# Antibody Fv design against a PX domain

A tryptophan on a strand is the landmark of this site, which also takes in proline-bearing loops and an acidic stretch of helix. The target is a PX domain-containing protein from Bilateria, and the binder is an antibody Fv.

Target: MATKAKQDKIWFFDVTDPQLHPNGFTIYRVTCKVFMINSPESLTETVVWKRYNDFKQLFKAMFSLHRALHRRDKFPEFAKPKVFGIFEESVIEERRQSALRLLRFISEQPHLSNSNVLRKFLEVVLYF

Starting Fv: VH: QVQLQQSGPELVKPGASVKISCKASGYTFTKYWMNWVKQRPGQGLEWIGRIYPETGVTNYSEKFKGKATLTADKSSSTAYMHLSSLTSVDSAVYFCARMPDPIFEPPGDSYWGQGTSVTVSS VL: DILLTQSPAILSVSPGERVSLSCRASQSVSNNLHWYQQRTNGSPRPLIKYASTLESGIPSRFSGSGSGTDFTLNINSVESEDIADYFCQQTSYSKITFGAGTKLELK

The predicted pose of the binder on its target:
């Protein structure tokens, strides 16, 4: 008998604080709050810092996983690469919003939110 | 104790350049952004830019691109700001500062230099 | 660039009064909002970091609150030494900005 995925966690994401990293690229604060639906006191918070390429990799992996399992659900668009003006405020904001939309979509899809792709994305990476 | 000691007052002619220094002590100079701020008499604070001394990476307020150039000497724990093509609007007090930083939040307080007065007179 | 709007521009008070100074950001800065005091001819003095954390050596009559776009600096009971300009600052984005300030003066 096939076991169906059931949403048993509530996920909240925010993407804030675009900063210039000392190695010359923009990074964003990703805040993730999660708790078990039947246990609000189980709330945990994770903060990681990510750059555009990290979000692009997440998008590609999640799109592939989504297509493999659910074929027809509309997947959000993601900000396209730019050659010029990557430090302009409008590009930084477009990328922030695009990352936030992606993470919110993932939070609504148990097959994506329960994936190893998301777990690995949320792992703390030592940049320093 | 953390200290940011700036170079002394400068009196210069229009069209000249000036280089202001900020010597840091009491903390690991290379691991924190060094910021620079302008304040004209009786006016508010304007952020000029910052430099990360370890890597030399900078970012500037758009207003100060082409006017200010930030450098750092890791061996002497000293940050520098070069101001070019000076005019009367460049007459101000200039501060170096270590400010709060969302990424590199140290377990310490913020610190400001004493300021360097630059006067451009014809 | 993120605009920080401080109000009022000038606030006249008597010693012992409770004072509230406002700083509003044009977009969310999370808790990356900091407050400074500057006396005449002085350097900016850090007061509060991250909206509500007092810097070392700052009297407990100072407090800060808010997040996102609306922030407040409170002085519980104003003393004569508190006469100064007060600035807010955001560090949520790579390009740092300051408010224009509030001048606190005695009646």
């Amino acid at each position: 008998m096939a076991t169906k995925a059931k949403q048993d966690k509530i996920w909240f994401f925010d993407v804030t604080d675009p900063q210039l990293h000392p190695n010359g690229f923009t990074i964003y604060r990703v805040t993730c709050k999660v708790f078990m639906i039947n246990s609000p006191e189980s709330l945990t918070e994770t903060v990681v810092w990510k750059r555009y390429n990290d979000f692009k990799q997440l998008f590609k992996a999640m799109f592939s996983l989504h297509r493999a399992l659910h074929r027809r659900d509309k997947f959000p668009e993601f900000a396209k690469p730019k050659v010029f003006g990557i430090f302009e405020e409008s590009v930084i904001e477009e990328r922030r919003q695009s990352a936030l939309r992606l993470l919110r979509f993932i939070s609504e899809q148990p097959h994506l939110s329960n994936s190893n792709v998301l777990r690995k994305f949320l792992e703390v990476v030592l940049y320093f | 104790q953390v200290q940011l000691q700036q170079s002394g007052p400068e009196l210069v002619k229009p069209g000249a350049s000036v280089k202001i220094s900020c010597k840091a002590s009491g903390y690991t100079f290379t691991k924190y952004w060094m910021n620079w701020v302008k304040q004209r008499p009786g006016q508010g604070l304007e952020w000029i830019g910052r430099i990360y001394p370890e890597t030399g990476v900078t970012n500037y307020s758009e207003k100060f691109k082409g006017k200010a150039t930030l450098t750092a000497d890791k061996s002497s724990s000293t940050a520098y700001m070069h101001l070019s093509s000076l005019t009367s609007v460049d007459s101000a007090v200039y501060f170096c500062a270590r400010m709060p930083d969302p990424i590199f939040e140290p377990p310490g307080d913020s610190y400001w230099g004493q300021g360097t007065s630059v006067t451009v007179s014809s | 660039d993120i605009l920080l709007t401080q109000s009022p521009a000038i606030l006249s008070v008597s010693p012992g009064e409770r004072v509230s100074l406002s700083c509003r950001a044009s977009q969310s800065v999370s808790n990356n909002l900091h407050w400074y005091q500057q006396r005449t001819n002085g350097s900016p003095r850090p007061l509060i970091k991250y909206a509500s954390t007092l810097e070392s050596g700052i009297p407990s009559r100072f407090s800060g609150s808010g997040s996102g776009t609306d922030f407040t600096l409170n002085i519980n009971s104003v003393e004569s030494e508190d006469i100064a300009d007060y600035f807010c600052q955001q560090t949520s984005y790579s390009k740092i900005t300051f408010g224009a300030g509030t001048k606190l003066e005695l009646k």

Every structure and binding outcome here is a computer prediction, not a measurement. Fv residues are marked heavy or light and numbered sequentially along each chain; unmarked residues belong to the target. Each step is compared with the reference, the best design so far.

## 1. Heavy I103→Y

This CDR-H3 mutation puts an aromatic ring in place of isoleucine, whose contacts are unknown because the starting Fv has no reliable pose. Predicted affinity is essentially unchanged. The pose stays uncertain, and isoleucine is retained.

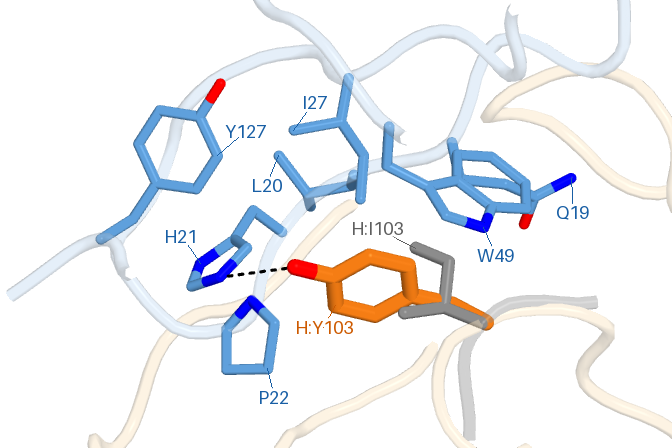
Heavy I103→Y near Q19, I27 and W49, with the old side chain gray, the new one orange and the target blue. Throughout, dashed lines are the polar contacts of just the one model drawn; only those that persist from model to model count as bonds in the text.

## 2. Heavy P102→S

The neighboring proline, also without assignable contacts, becomes a more flexible serine. The change is computed to be about neutral. No dependable pose emerges, and the reference stands.

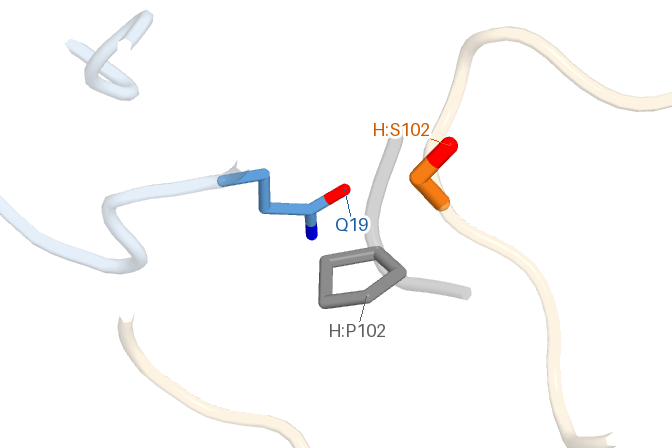
Heavy P102→S near Q19, with the old binder overlaid on the new pose.

## 3. Heavy Y52→V, light K95→D

CDR-H2 loses a ring and CDR-L3 reverses a charge, both at positions with no known partners. Predicted affinity falls. With neither design reliably placed, contacts offer no explanation, and both mutations are dropped.

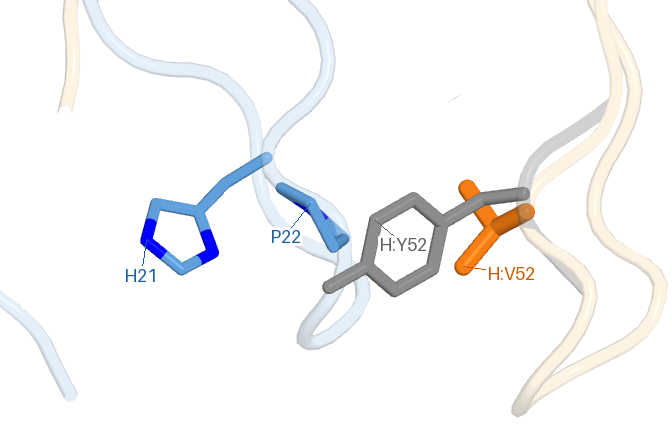
Heavy Y52→V near H21 and P22, with the old binder overlaid on the new pose.

## 4. Heavy R50→F, light S92→R

An arginine leaves CDR-H2 and another enters CDR-L3, again with the original contacts unknown. The pair is predicted to impair binding and is discarded. The pose remains too uncertain to suggest why.

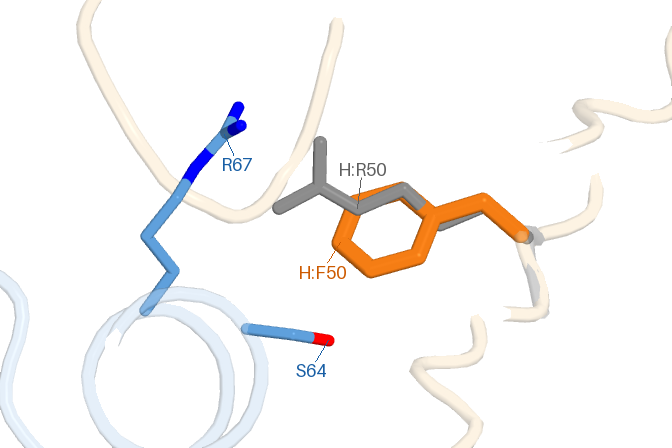
Heavy R50→F near S64 and R67, with the old binder overlaid on the new pose.

## 5. Light S30→T

A CDR-L1 serine with no established partner gains a methyl group. Predicted affinity rises sharply, and this becomes the reference. The Fv now has a well-defined pose, with light T30 packing against T16 and hydrogen-bonding to D17. Threonine probably suits this spot because it keeps a hydroxyl for the aspartate while adding nonpolar surface.

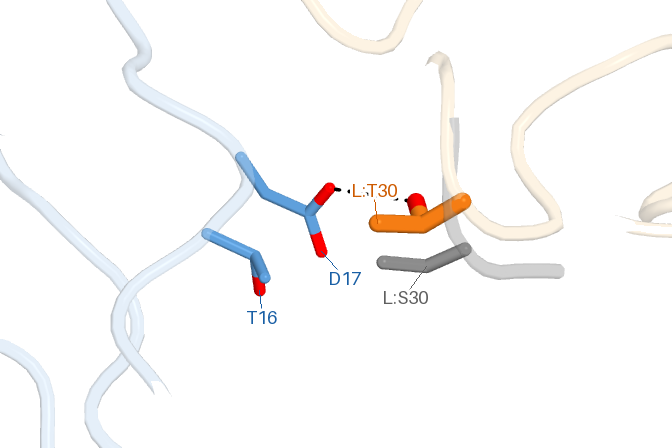
Light S30→T beside T16 and D17.

## 6. Heavy P102→M, light T91→D

Heavy P102 rests against Q19 and W49, while light T91 in CDR-L3 makes a backbone hydrogen bond to Q19. Together the mutations are predicted to stabilize the complex, and both carry forward.

Heavy M102 reaches D17, R29 and W49, and light D91 preserves the backbone bond. Heavy I103 gains contact with I27 and light Q27 bonds to E89, though light N32 and light S92 lose hydrogen bonds. Methionine's flexible reach may help, but neither mutation is tested alone.

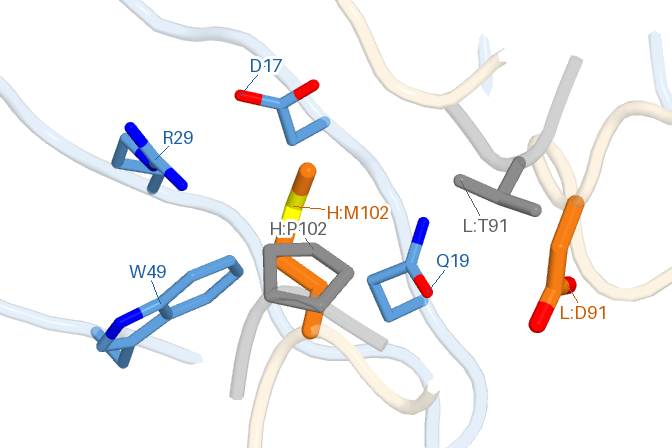
Heavy P102→M and light T91→D with D17, Q19, R29 and W49.

## 7. Heavy T55→L, heavy I103→L

Heavy T55 in CDR-H2 hydrogen-bonds to the P22 backbone, and heavy I103 lies against Q19, I27, W49 and F128. The double substitution is computed to be strongly unfavorable and is rejected. The pose becomes unreliable. Leucine has no hydroxyl to replace threonine's and branches differently from isoleucine, so either change could be responsible.

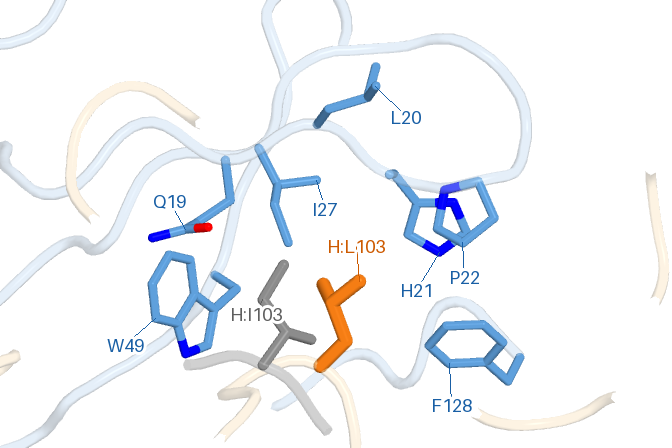
Heavy I103→L among Q19, I27, W49 and F128.

## 8. Heavy W33→Y, heavy Y52→I

Heavy W33 in CDR-H1 covers L20 and P22, and heavy Y52 also meets P22. Predicted affinity falls steeply, leaving the reference in place. The variant has no settled pose. Proline packs well against aromatic faces, and shrinking one while removing another plausibly undoes that fit.

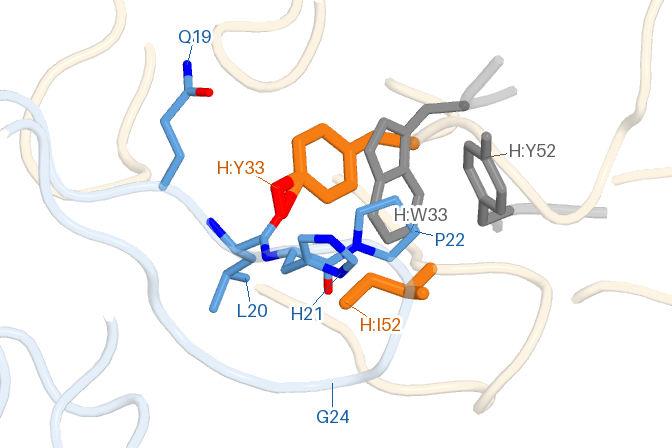
Heavy W33→Y and heavy Y52→I around L20 and P22.

## 9. Heavy Y52→R, light Y93→R

Heavy Y52 touches P22. Light Y93 in CDR-L3 packs against P18, E89, I92 and E93, with a backbone-to-backbone hydrogen bond to P18 and another bond to E93. The arginines are predicted to impair binding severely and are not kept. The pose is lost, suggesting that positive charge, even near glutamates, cannot make up for the missing rings.

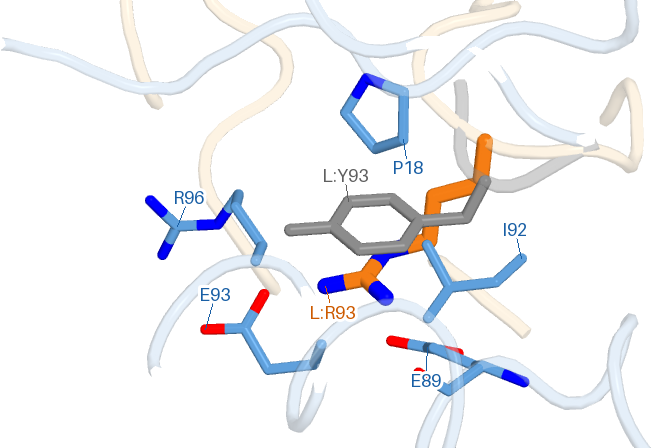
Light Y93→R near P18, E89, I92 and E93, with the variant overlaid on the earlier pose.

## 10. Heavy V57→F, light K95→R

Heavy V57 in CDR-H2 contacts P22, N23 and G24, whereas light K95 has no consistent partner. The combination is predicted to improve binding and becomes the reference.

Heavy F57 spans L20, P22, G24 and F87, and heavy R50 now meets L20. Light R95 only grazes F87. Broader hydrophobic coverage by the ring is a likely explanation, although the two contributions cannot be separated.

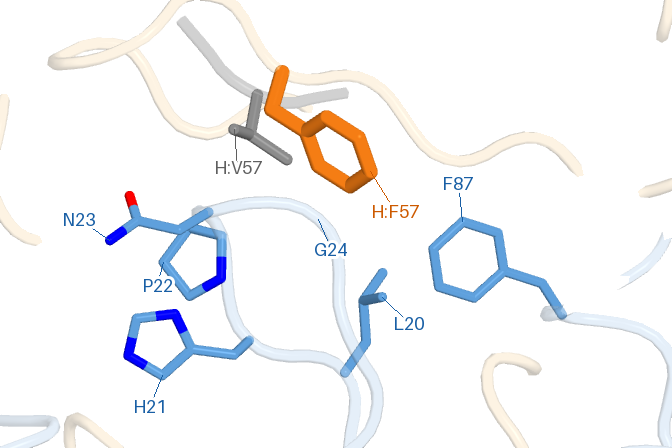
Heavy V57→F with L20, P22, G24 and F87.

## 11. Light S92→D, light Y93→M

Light S92 brushes P18 and Q19. Light Y93 bridges P18 and the helix, now hydrogen-bonding to both E93 and R96. The mutations are predicted to destabilize the complex greatly and are dropped. No reliable pose remains. Methionine lacks tyrosine's ring and hydroxyl, and the added aspartate may be repelled by nearby D17.

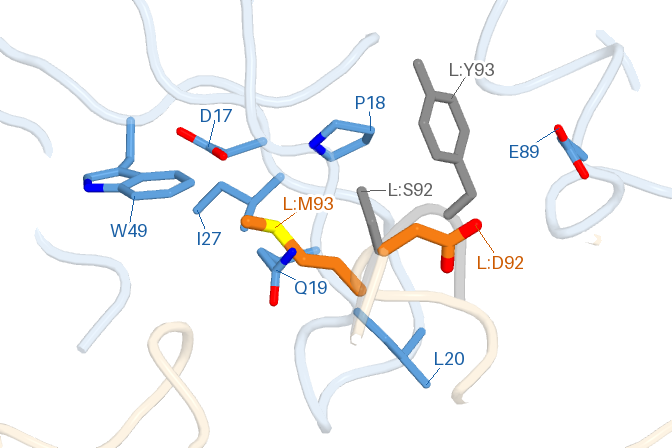
Light S92→D and light Y93→M near D17, P18, Q19 and E89, with the variant overlaid on the earlier pose.

## 12. Heavy I103→P, light S94→G

Heavy I103 contacts Q19, I27, W49 and F128, while light S94 in CDR-L3 skims L20, T26, F87 and I92. Predicted affinity falls, so the reference holds.

Heavy P103 retains only W49, and light G94 has faint contact with P18 and L20. Heavy M102 slips off D17 and W49, though CDR-L1 gains hydrogen bonds. Proline probably fills this patch poorly, and glycine may loosen its own loop.

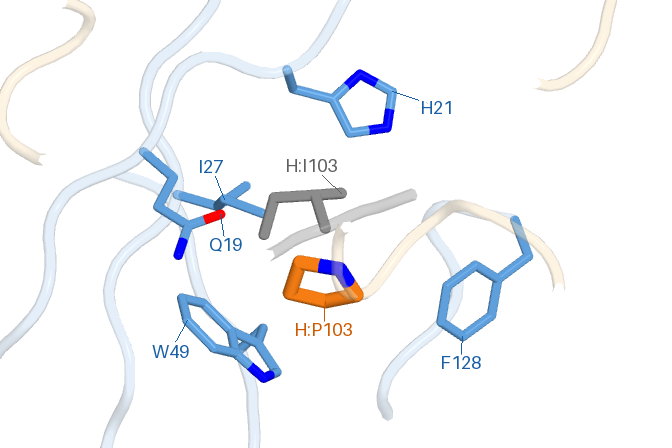
Heavy I103→P with Q19, I27, W49 and F128.

## 13. Heavy W33→M

The tryptophan over L20 and P22 is now changed alone. Methionine is computed to be highly unfavorable and is rejected. The Fv can no longer be placed with confidence, which suggests that this position needs a broad, rigid ring as well as hydrophobicity.

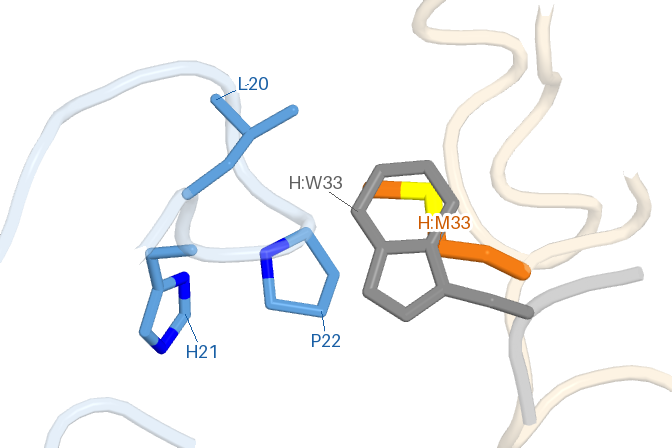
Heavy W33→M beside L20, H21 and P22.

## 14. Heavy Y52→S

The tyrosine against P22 is cut back to serine. Predicted affinity falls markedly, and tyrosine stays. Heavy S52 still touches P22 and heavy W33 picks up H21, but heavy F57 loses P22, heavy I103 loses W49 and heavy F104 loses H21. The ring seems to support the surrounding packing, consistent with the losses in the other variants lacking it.

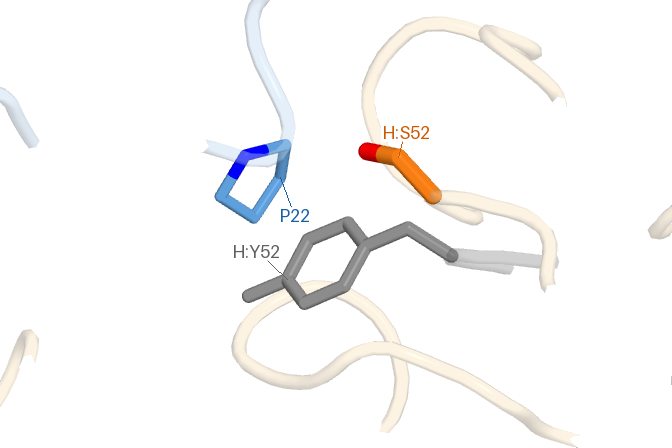
Heavy Y52→S beside P22.

## 15. Heavy M102→W, light N32→R

In the reference, heavy M102 lies against D17, Q19 and W49, and light N32 in CDR-L1 just reaches Q19. These larger side chains are predicted to destabilize the complex substantially and are discarded.

Heavy W102 contacts only R29, while light R32 packs against Q19 and hydrogen-bonds to it. Light R95 gains a salt bridge to E88, but heavy F57 leaves P22, heavy I103 leaves I27 and light Q27 loses E89. The extra bulk may shift the whole Fv.

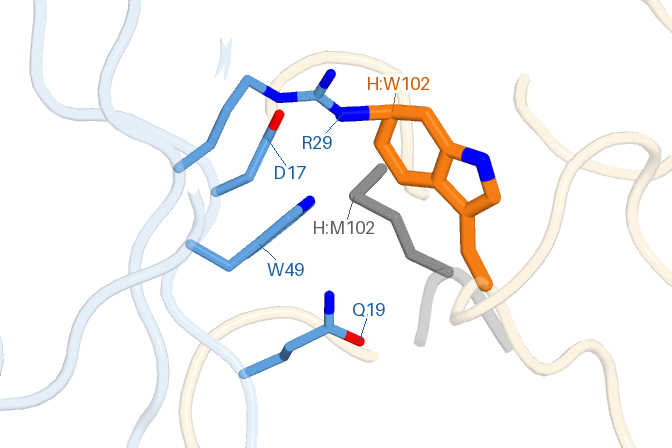
Heavy M102→W with D17, Q19, R29 and W49.

## 16. Heavy T55→I, heavy F104→W

Heavy T55 bonds to the P22 backbone, and heavy F104 in CDR-H3 sits against H21, P22 and F128. The pair is predicted to impair binding greatly and is not adopted. The pose becomes uncertain. As in step 7, the threonine hydroxyl is gone, though crowding by tryptophan could also contribute.

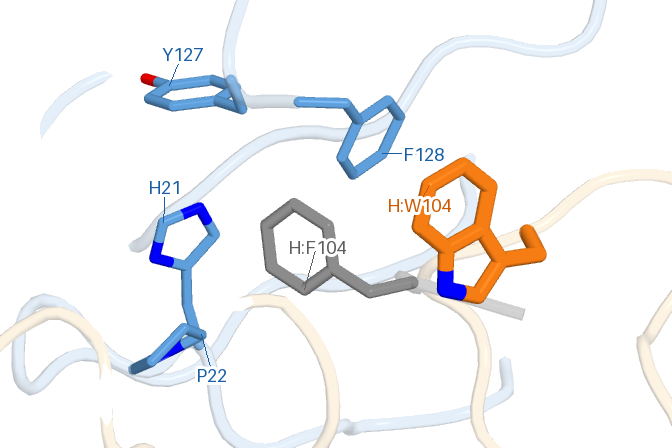
Heavy F104→W near H21, P22 and F128, with the variant overlaid on the earlier pose.

## The resulting design

The best design comes from step 10 and carries heavy V57→F and P102→M with light S30→T, T91→D and K95→R. Its interface is confidently modelled, and its predicted affinity is far above that of the starting Fv.

Final Fv: VH: QVQLQQSGPELVKPGASVKISCKASGYTFTKYWMNWVKQRPGQGLEWIGRIYPETGFTNYSEKFKGKATLTADKSSSTAYMHLSSLTSVDSAVYFCARMPDMIFEPPGDSYWGQGTSVTVSS VL: DILLTQSPAILSVSPGERVSLSCRASQSVTNNLHWYQQRTNGSPRPLIKYASTLESGIPSRFSGSGSGTDFTLNINSVESEDIADYFCQQDSYSRITFGAGTKLELK

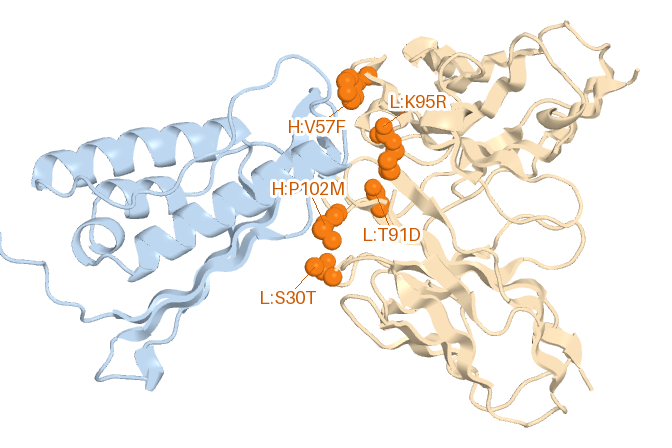
The final complex, with the target pale blue, the binder pale orange and the mutated side chains as orange spheres.

## What this target wants

The predictions favor aromatic rings around L20 and P22. Heavy W33 and heavy Y52 have the clearest support, since each is tested alone, and heavy F57 and heavy F104 complete the cluster. Near W49, the preferred designs use medium-sized hydrophobic side chains, heavy M102 and heavy I103.

Hydroxyl-bearing residues appear to suit the edges: light T30 at T16 and D17, heavy T55 at the P22 backbone, and light Y93 between P18 and the helix. Only the first is isolated by a single mutation.

The predictions argue against removing the rings at heavy 33 and 52. Paired mutations also caution against replacing heavy T55 or light Y93, placing proline at heavy 103, or enlarging heavy 102 or 104 to tryptophan.